# Side-chain swaps in a minibinder against goldfish interferon gamma 1

The target is interferon gamma 1, an immune signalling protein from the goldfish, Carassius auratus.

Target sequence: TYSEASVPENLDKSIDELKAYYIKDDHEIHNAHPVFLRVLKDLKVNLEEPEQNLLMSIIMDTYSRIFTRMENDSLDEATKERIAHVQEHLKKLRENYFPGKSAELKTYAETLWAIKEDDPVIQRKALFELKRVYREATLLKNLKNKERRRRQAKNTKNLKS

Starting binder, 75 residues long: MSAEYERKAKKKIAKYKKKFKELRKKYAEKMAAVAGSSGEVKEKVENEFLKAMIAGIIELLQEMVDLYEEEVAKQ

Predicted starting complex, target first:
């Protein structure tokens, strides 16, 4: 599918291995509904592009904070390596969405939202949602690239007229 | 997830969609009021708007997490 092509194979495998490590059976994360993904999917269509980038930035920052805590707390070196691998991909994707000049906005968001990064339920929910959130971020990136090309084509026509 | 959860979740999201629409209207009004001003003044108006959006988004996220945790606890 379009979405599967957007998740690199090595990242997909690392996420599955992390899920197996942290989620021992489905009953540990009963009815793990993707809360952050739902907000992203249901809200984004009512936001303008800067606001969509802001929403995505907040969600991805949330995942980064959670995974950093998991990496620091883990005693298993293979798990640490897999988390670092996930974080590397998230960092690259985040660079497409953060307004680079908006460190103040990022700090403001982090001040408002005190996440319990060490809560196992929150950690497991983040892992459960991760592939779908990554796909949504990739889709938004692709839509932004299409819109940018459309604007560039329009501007070229305007200059020639 | 239960029908009650779905109903409450939809209601929360609709509430915040309306809030963000109202914020955009205020932003448009403030930006129009400073249309002749410097870029620095315009940036301050935009920054104020984006902070209000951040606060609203985080409120929604927290409320959705709380709603989900309540639902799981009932099971």
């Amino acid at each position: 599918t379009y979405s599967e092509a957007s998740v690199p194979e090595n990242l997909d495998k690392s996420i599955d291995e992390l899920k197996a490590y942290y989620i021992k059976d489905d009953h540990e994360i009963h009815n793990a509904h993707p809360v952050f993904l739902r907000v992203l999917k249901d809200l984004k269509v009512n936001l303008e592009e800067p606001e969509q980038n802001l929403l995505m930035s907040i969600i991805m920052d949330t995942y980064s904070r959670i995974f950093t805590r998991m990496e620091n707390d883990s005693l298993d070196e293979a798990t640490k390596e897999r988390i670092a691998h996930v974080q590397e991909h998230l960092k690259k994707l985040r660079e497409n969405y953060f307004p680079g000049k908006s460190a103040e906005l990022k700090t403001y968001a982090e001040t408002l939202w005190a996440i319990k990064e060490d809560d196992p339920v929150i950690q497991r929910k983040a892992l459960f949602e991760l592939k779908r959130v990554y796909r949504e971020a990739t889709l938004l990136k692709n839509l932004k690239n299409k819109e940018r090309r459309r604007r560039q084509a329009k501007n070229t026509k305007n200059l020639k007229s | 997830m239960s029908a009650e959860y779905e109903r409450k979740a939809k209601k929360k999201i609709a509430k915040y969609k309306k809030k963000f629409k109202e914020l955009r209207k205020k932003y448009a009004e403030k930006m129009a009021a400073v249309a002749g001003s410097s870029g620095e003044v315009k940036e301050k108006v935009e920054n104020e708007f984006l902070k209000a959006m951040i606060a609203g988004i985080i409120e929604l996220l927290q409320e959705m997490v709380d709603l989900y945790e309540e639902e799981v606890a009932k099971q």

The site is mostly helical. Hydrophobic target residues such as V39, L54, L105 and L112 lie alongside charged ones such as R38, E51 and E104. The binder meets them with two helices, the second supplying most of the starting contacts. All structures and outcomes here are predicted by models, and none has been checked by experiment. Each round compares a variant with the baseline, the best design so far.

## Round 1: Q75->T

What does threonine do at the binder's last position? Computed binding holds level, and the baseline stays. Neither glutamine nor threonine keeps a steady hold on the target from this terminal loop, which probably explains the indifference.

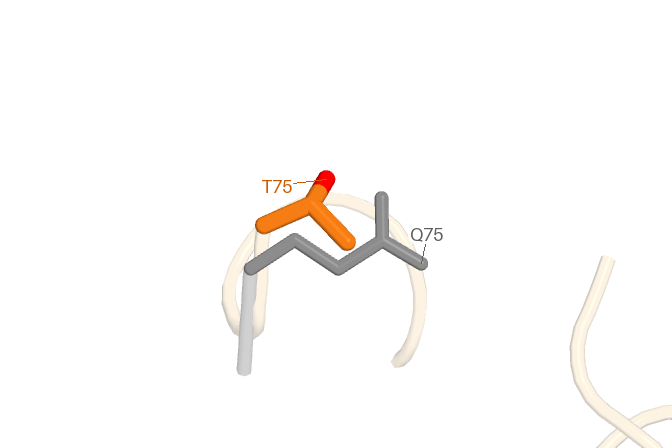
Q75->T, with the old binder overlaid on the new pose, the old side chain gray and the new orange; target residues, blue in close-ups, are too distant to appear. Only one of the repeated predictions is pictured each time, with dashes for its possible hydrogen bonds; the text counts only contacts that most of the models share.

## Round 2: L50->Y

How does an aromatic ring fare at position 50 in helix 2? The prediction is about even, so leucine remains. Leucine rests against target L105, and tyrosine also reaches target L54 and P99, but the wider coverage brings no evident advantage.

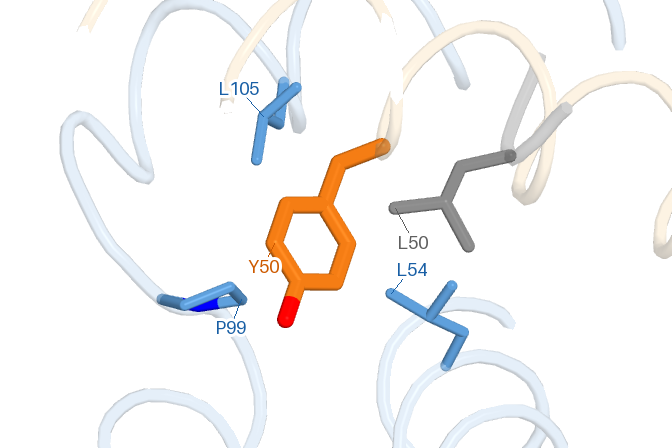
L50->Y beside target L54, P99 and L105.

## Round 3: M53->N

What if a helix 2 methionine becomes a shorter, polar asparagine? Expected affinity hardly changes, and the swap is dropped. Asparagine keeps methionine's contact with target L54 but loses target E51, suggesting that this extra reach matters little.

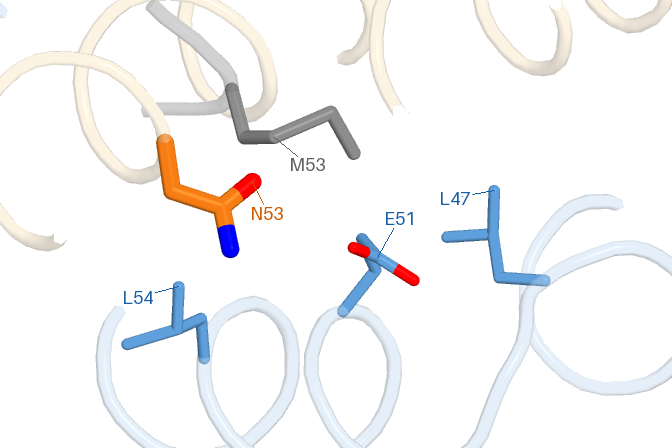
M53->N with target L47, E51 and L54.

## Round 4: M64->W

What follows from tryptophan farther along helix 2? The swap is expected to enhance affinity and enters the baseline. Methionine touches target V39. Tryptophan keeps that contact, spreads over target V35 and R38, and hydrogen-bonds to the backbone of target P34. Its broad ring and NH donor plausibly suit a spot where nonpolar surface meets exposed loop backbone.

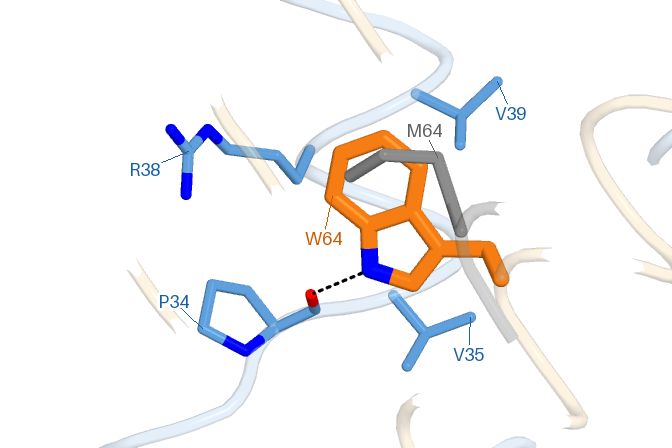
M64->W among target P34, V35, R38 and V39.

## Round 5: I54->M

How does one hydrophobic residue compare with another in the middle of helix 2? Computed binding goes down sharply, so isoleucine stays. It nestles among target L54, I58, L105, Y108 and A109, whereas methionine gives up L105 and Y108 and picks up target L112. The branched shape probably fills this patch better than a flexible, unbranched chain.

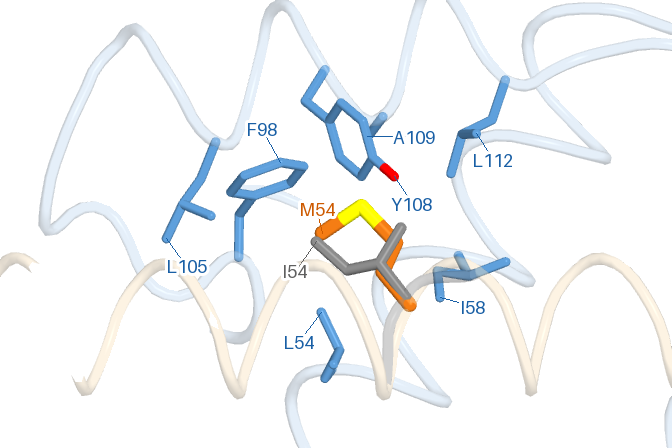
I54->M amid target residues including L54, I58, L105, Y108, A109 and L112.

## Round 6: Q62->K

What does a positive charge do at position 62 in helix 2? The variant comes out far behind in the prediction and is set aside. Glutamine lies against target loop residues A114 and I115. Lysine instead meets target W113 and hydrogen-bonds to the backbone of target L112. The binder's pose also shifts, so the cost may extend beyond the lost loop contacts.

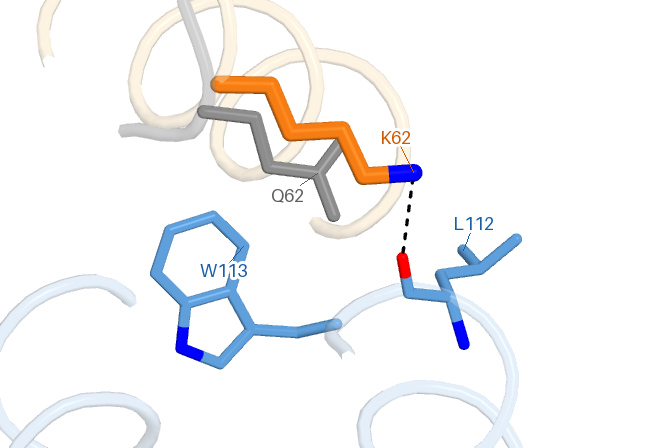
Q62->K near target L112 and W113, with the old binder overlaid on the new pose.

## Round 7: E71->H

What happens with histidine near the end of helix 2? It is expected to reduce affinity, and glutamate is retained. Both touch target H33, and histidine adds a hydrogen bond to it, so the local contacts do not explain the decline.

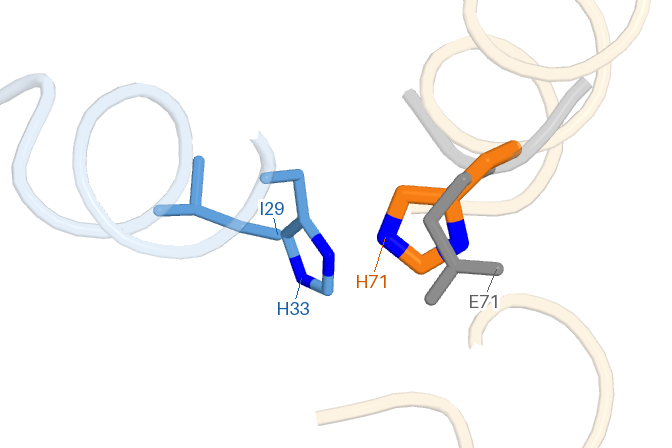
E71->H next to target I29 and H33.

## Round 8: Y68->W

How does a larger ring fare at position 68 in helix 2? Computed binding goes down steeply, leaving the baseline unchanged. Tyrosine sits against target H33, V35, V121 and K125 and hydrogen-bonds to target H30. Tryptophan keeps these neighbours but bonds to the H33 backbone instead. Its bulk may disturb that target loop, since binder Y5 also loses its hold there.

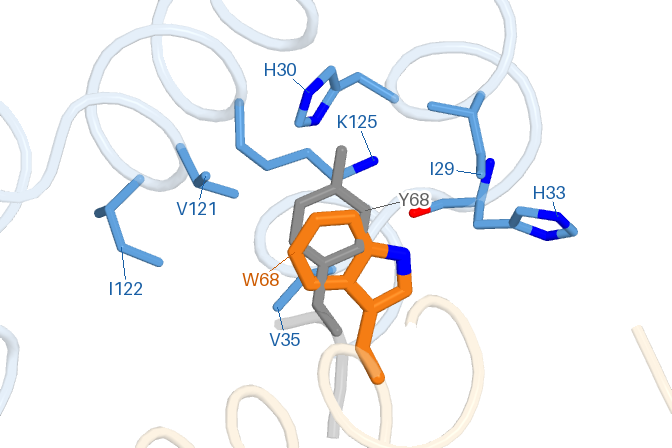
Y68->W with target residues including H30, H33, V35, V121 and K125.

## Round 9: K17->A

What comes of trimming a helix 1 lysine to alanine? The variant comes out ahead in the prediction and becomes the baseline, which now carries A17 and W64. Both side chains touch target N46, so that contact alone offers no explanation. Alanine may help by favoring the helix, or by sparing a long, charged chain from confinement at the interface.

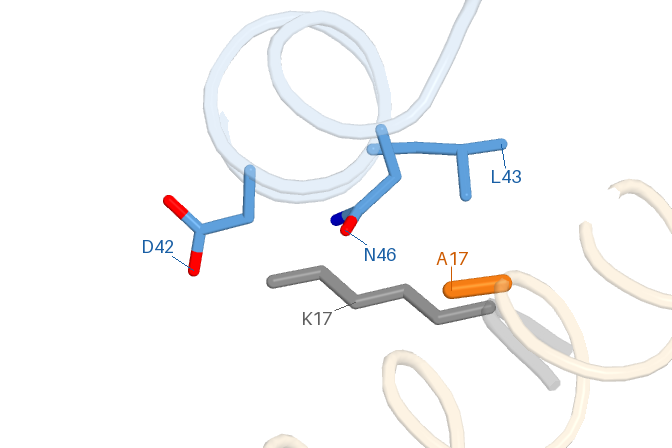
K17->A facing target D42, L43 and N46.

## Round 10: M1->E/R24->K/I58->Y

What do swaps at the N-terminus and in both helices do together? Computed binding is essentially unchanged, and none is kept. Glutamate loses methionine's contacts with target A32 and P34. Lysine keeps the salt bridge to target E51 and adds one to E48, but lacks arginine's bond to the target N46 backbone. Tyrosine stays on target A109 and W113 while trading target L112 for target I58. Gains and losses may cancel.

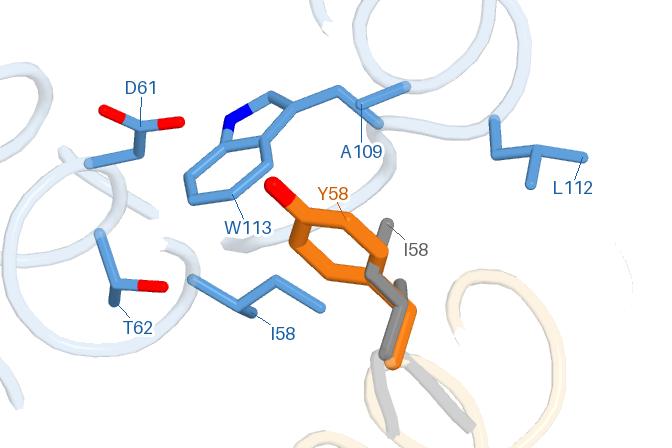
I58->Y with target I58, D61, T62, A109, L112 and W113.

## Round 11: E6->D

Does the length of this helix 1 acid matter? The two versions finish about level in the prediction, so glutamate stays. Either forms a salt bridge with target R38, whose flexible side chain can presumably accommodate both lengths.

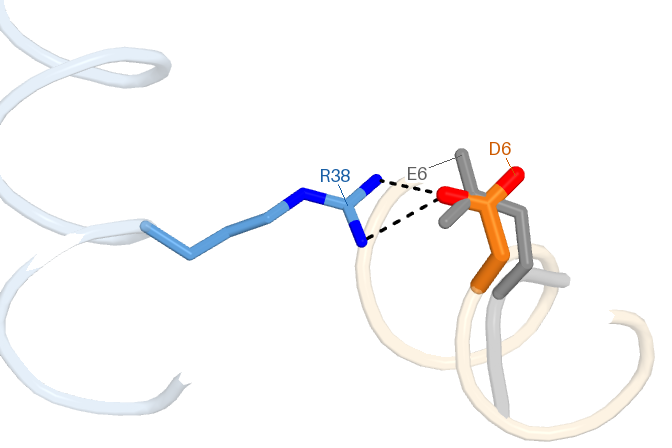
E6->D opposite target R38.

## Round 12: R24->H/Q62->L/Y68->D

How does this set of swaps across both helices fare? It is expected to reduce affinity and is not carried forward. Histidine replaces the salt bridge to target E51 with a hydrogen bond and lets go of target N46. Leucine still touches target A114 and I115 but cannot make the bond that glutamine now forms with the I115 backbone. Aspartate gains a salt bridge to target K125 while losing target H30, H33 and V121. No single swap can be assigned the blame.

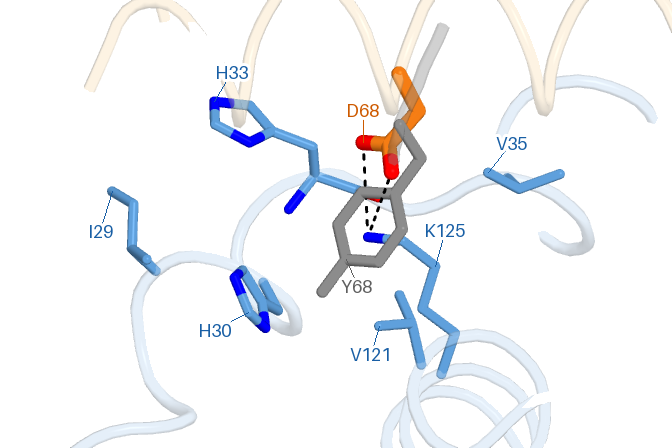
Y68->D among target I29, H30, H33, V35, V121 and K125.

## Round 13: E69->L

What if leucine replaces an acid late in helix 2? Computed binding barely moves, and the baseline stands. Leucine removes a negative charge near target D119 and touches target V121 as well as I122. That looks chemically favorable, so the contacts leave the tie unexplained.

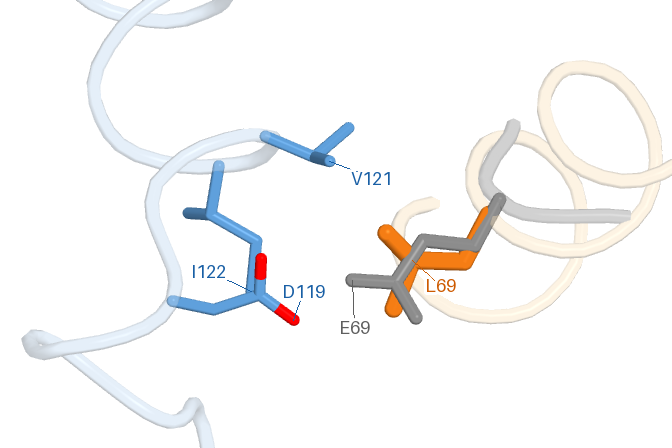
E69->L beside target D119, V121 and I122.

## Round 14: Y5->T

What does a smaller hydroxyl-bearing residue do early in helix 1? It comes out behind in the prediction, so tyrosine remains. Both touch target H33, but only tyrosine hydrogen-bonds to the backbone of target H33 and P34. Threonine is probably too short to deliver its hydroxyl there.

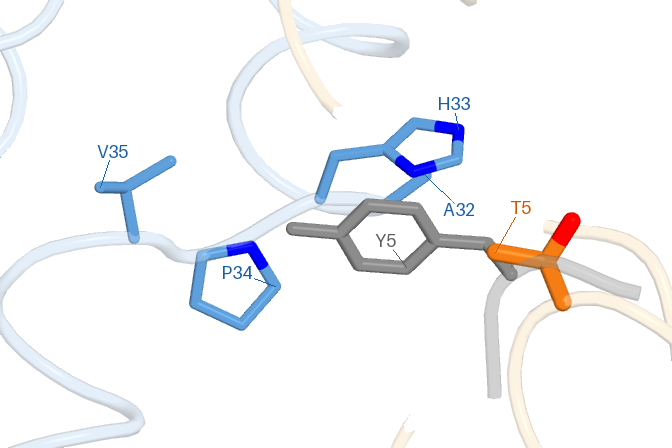
Y5->T alongside target A32, H33, P34 and V35.

## Round 15: N47->Y/Q62->W/E69->Y

What results from adding aromatic rings along helix 2? Computed binding goes down, and all three swaps are discarded. Y47 leans on target E104 and L105, which asparagine only grazes. W62 adds contact with target W113 and moves its backbone hydrogen bond from target I115 to L112. Y69 bonds to target D119, replacing a like-charge pairing. The L112 bond echoes Q62->K and casts suspicion on position 62, though this round cannot isolate it.

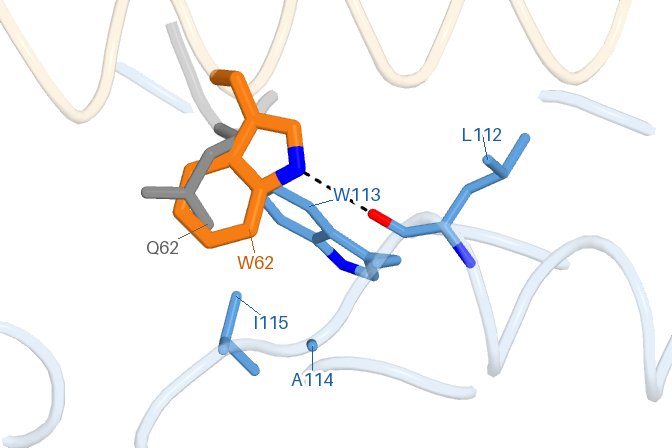
Q62->W against target L112, W113, A114 and I115.

## Round 16: E71->K

What does reversing the charge at position 71 do? Expected affinity stays much the same, as does the choice of baseline. Lysine gives up glutamate's contact with target H33 and finds no lasting partner. That contact therefore seems dispensable, and the earlier decline looks specific to histidine.

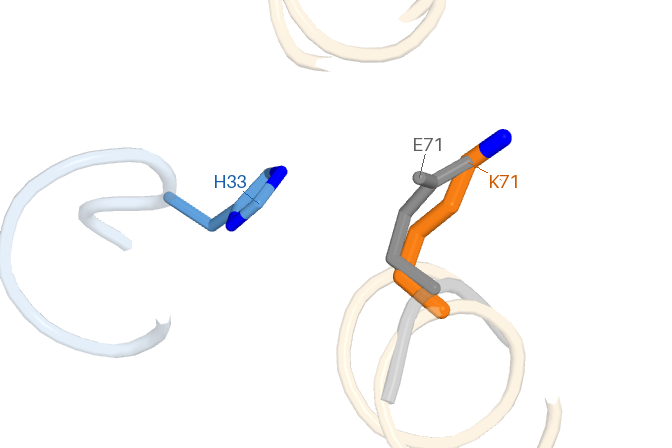
E71->K near target H33.

## Round 17: Y68->I

How does a branched hydrophobic residue compare with tyrosine at position 68? It comes out slightly behind in the prediction, and tyrosine is kept. Isoleucine holds on to target H33, V35 and K125 but loses V121 and the H30 hydrogen bond. Tryptophan also loses that bond and fares much worse, suggesting that excess bulk costs more here than the missing bond.

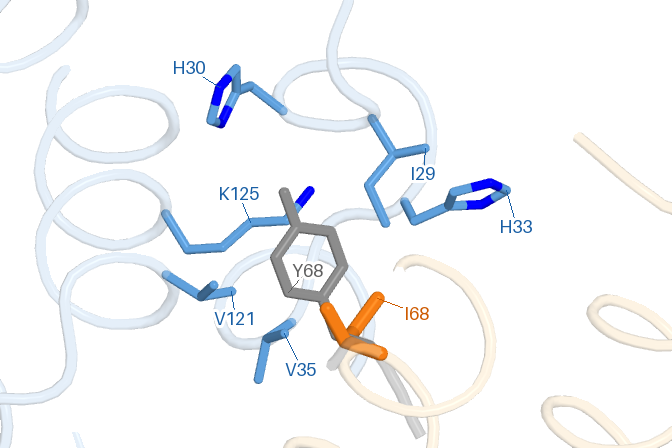
Y68->I with target I29, H30, H33, V35, V121 and K125.

## Round 18: A28->R/F49->Y/W64->M

What happens when two new swaps accompany a return to methionine at position 64? Computed binding goes up slightly, and this variant becomes the baseline. In helix 1, arginine forms a salt bridge with target E48, where alanine has no steady partner. In helix 2, tyrosine keeps phenylalanine's contact with target E51 and adds a hydrogen bond. Methionine touches target V35 and R38 but loses V39 and the P34 backbone bond. Given round 4, the new polar contacts may outweigh a cost at position 64, but the effects are not separated.

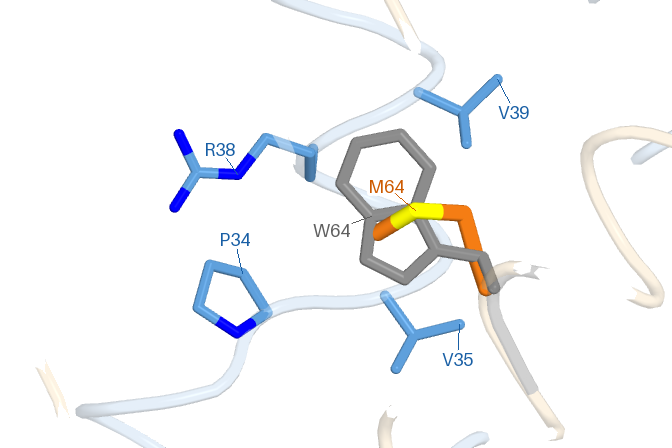
W64->M beside target P34, V35, R38 and V39.

## Round 19: L50->K

What does lysine do in place of leucine at position 50? The prediction is roughly a tie, so the baseline holds. Lysine keeps the contact with target L105 and adds target L54, its hydrocarbon stem perhaps standing in for leucine.

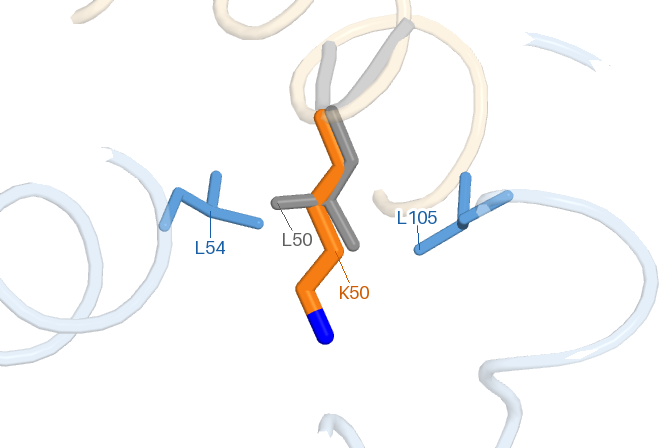
L50->K next to target L54 and L105.

## The best design and what the target wants

The best design comes from round 18. It differs from the start by K17->A/A28->R/F49->Y and comes out far ahead of it in the prediction.

Final sequence: MSAEYERKAKKKIAKYAKKFKELRKKYREKMAAVAGSSGEVKEKVENEYLKAMIAGIIELLQEMVDLYEEEVAKQ

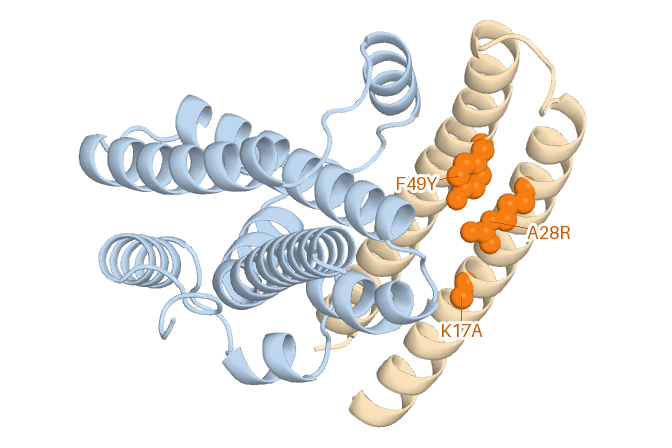
The final complex, with the target pale blue, the binder pale orange and side chains that differ from the start as orange spheres.

The predictions favor a hydrophobic binder face, formed here by I13, F20, I54, I57, I58 and L61, against the target's helices. Shape appears especially important at position 54, where isoleucine is strongly preferred to methionine.

Around that face, they favor polar groups with suitable reach: binder Y5 at the backbone of target H33 and P34, binder Y68 at target H30, and binder Q62 at the backbone of target I115. Alanine is preferred to lysine at position 17. Binder R24, R28 and Y49 complement the target's acidic E48 and E51, although the support for R28 and Y49 comes only from a combined swap. Tryptophan at position 64 is favored as a lone swap, even though the best design carries methionine.

Binder positions 6, 50, 53, 69 and 75 tolerate the single swaps tried. The predictions argue most strongly against I54->M, Q62->K and Y68->W, plainly against Y5->T and E71->H, and mildly against Y68->I.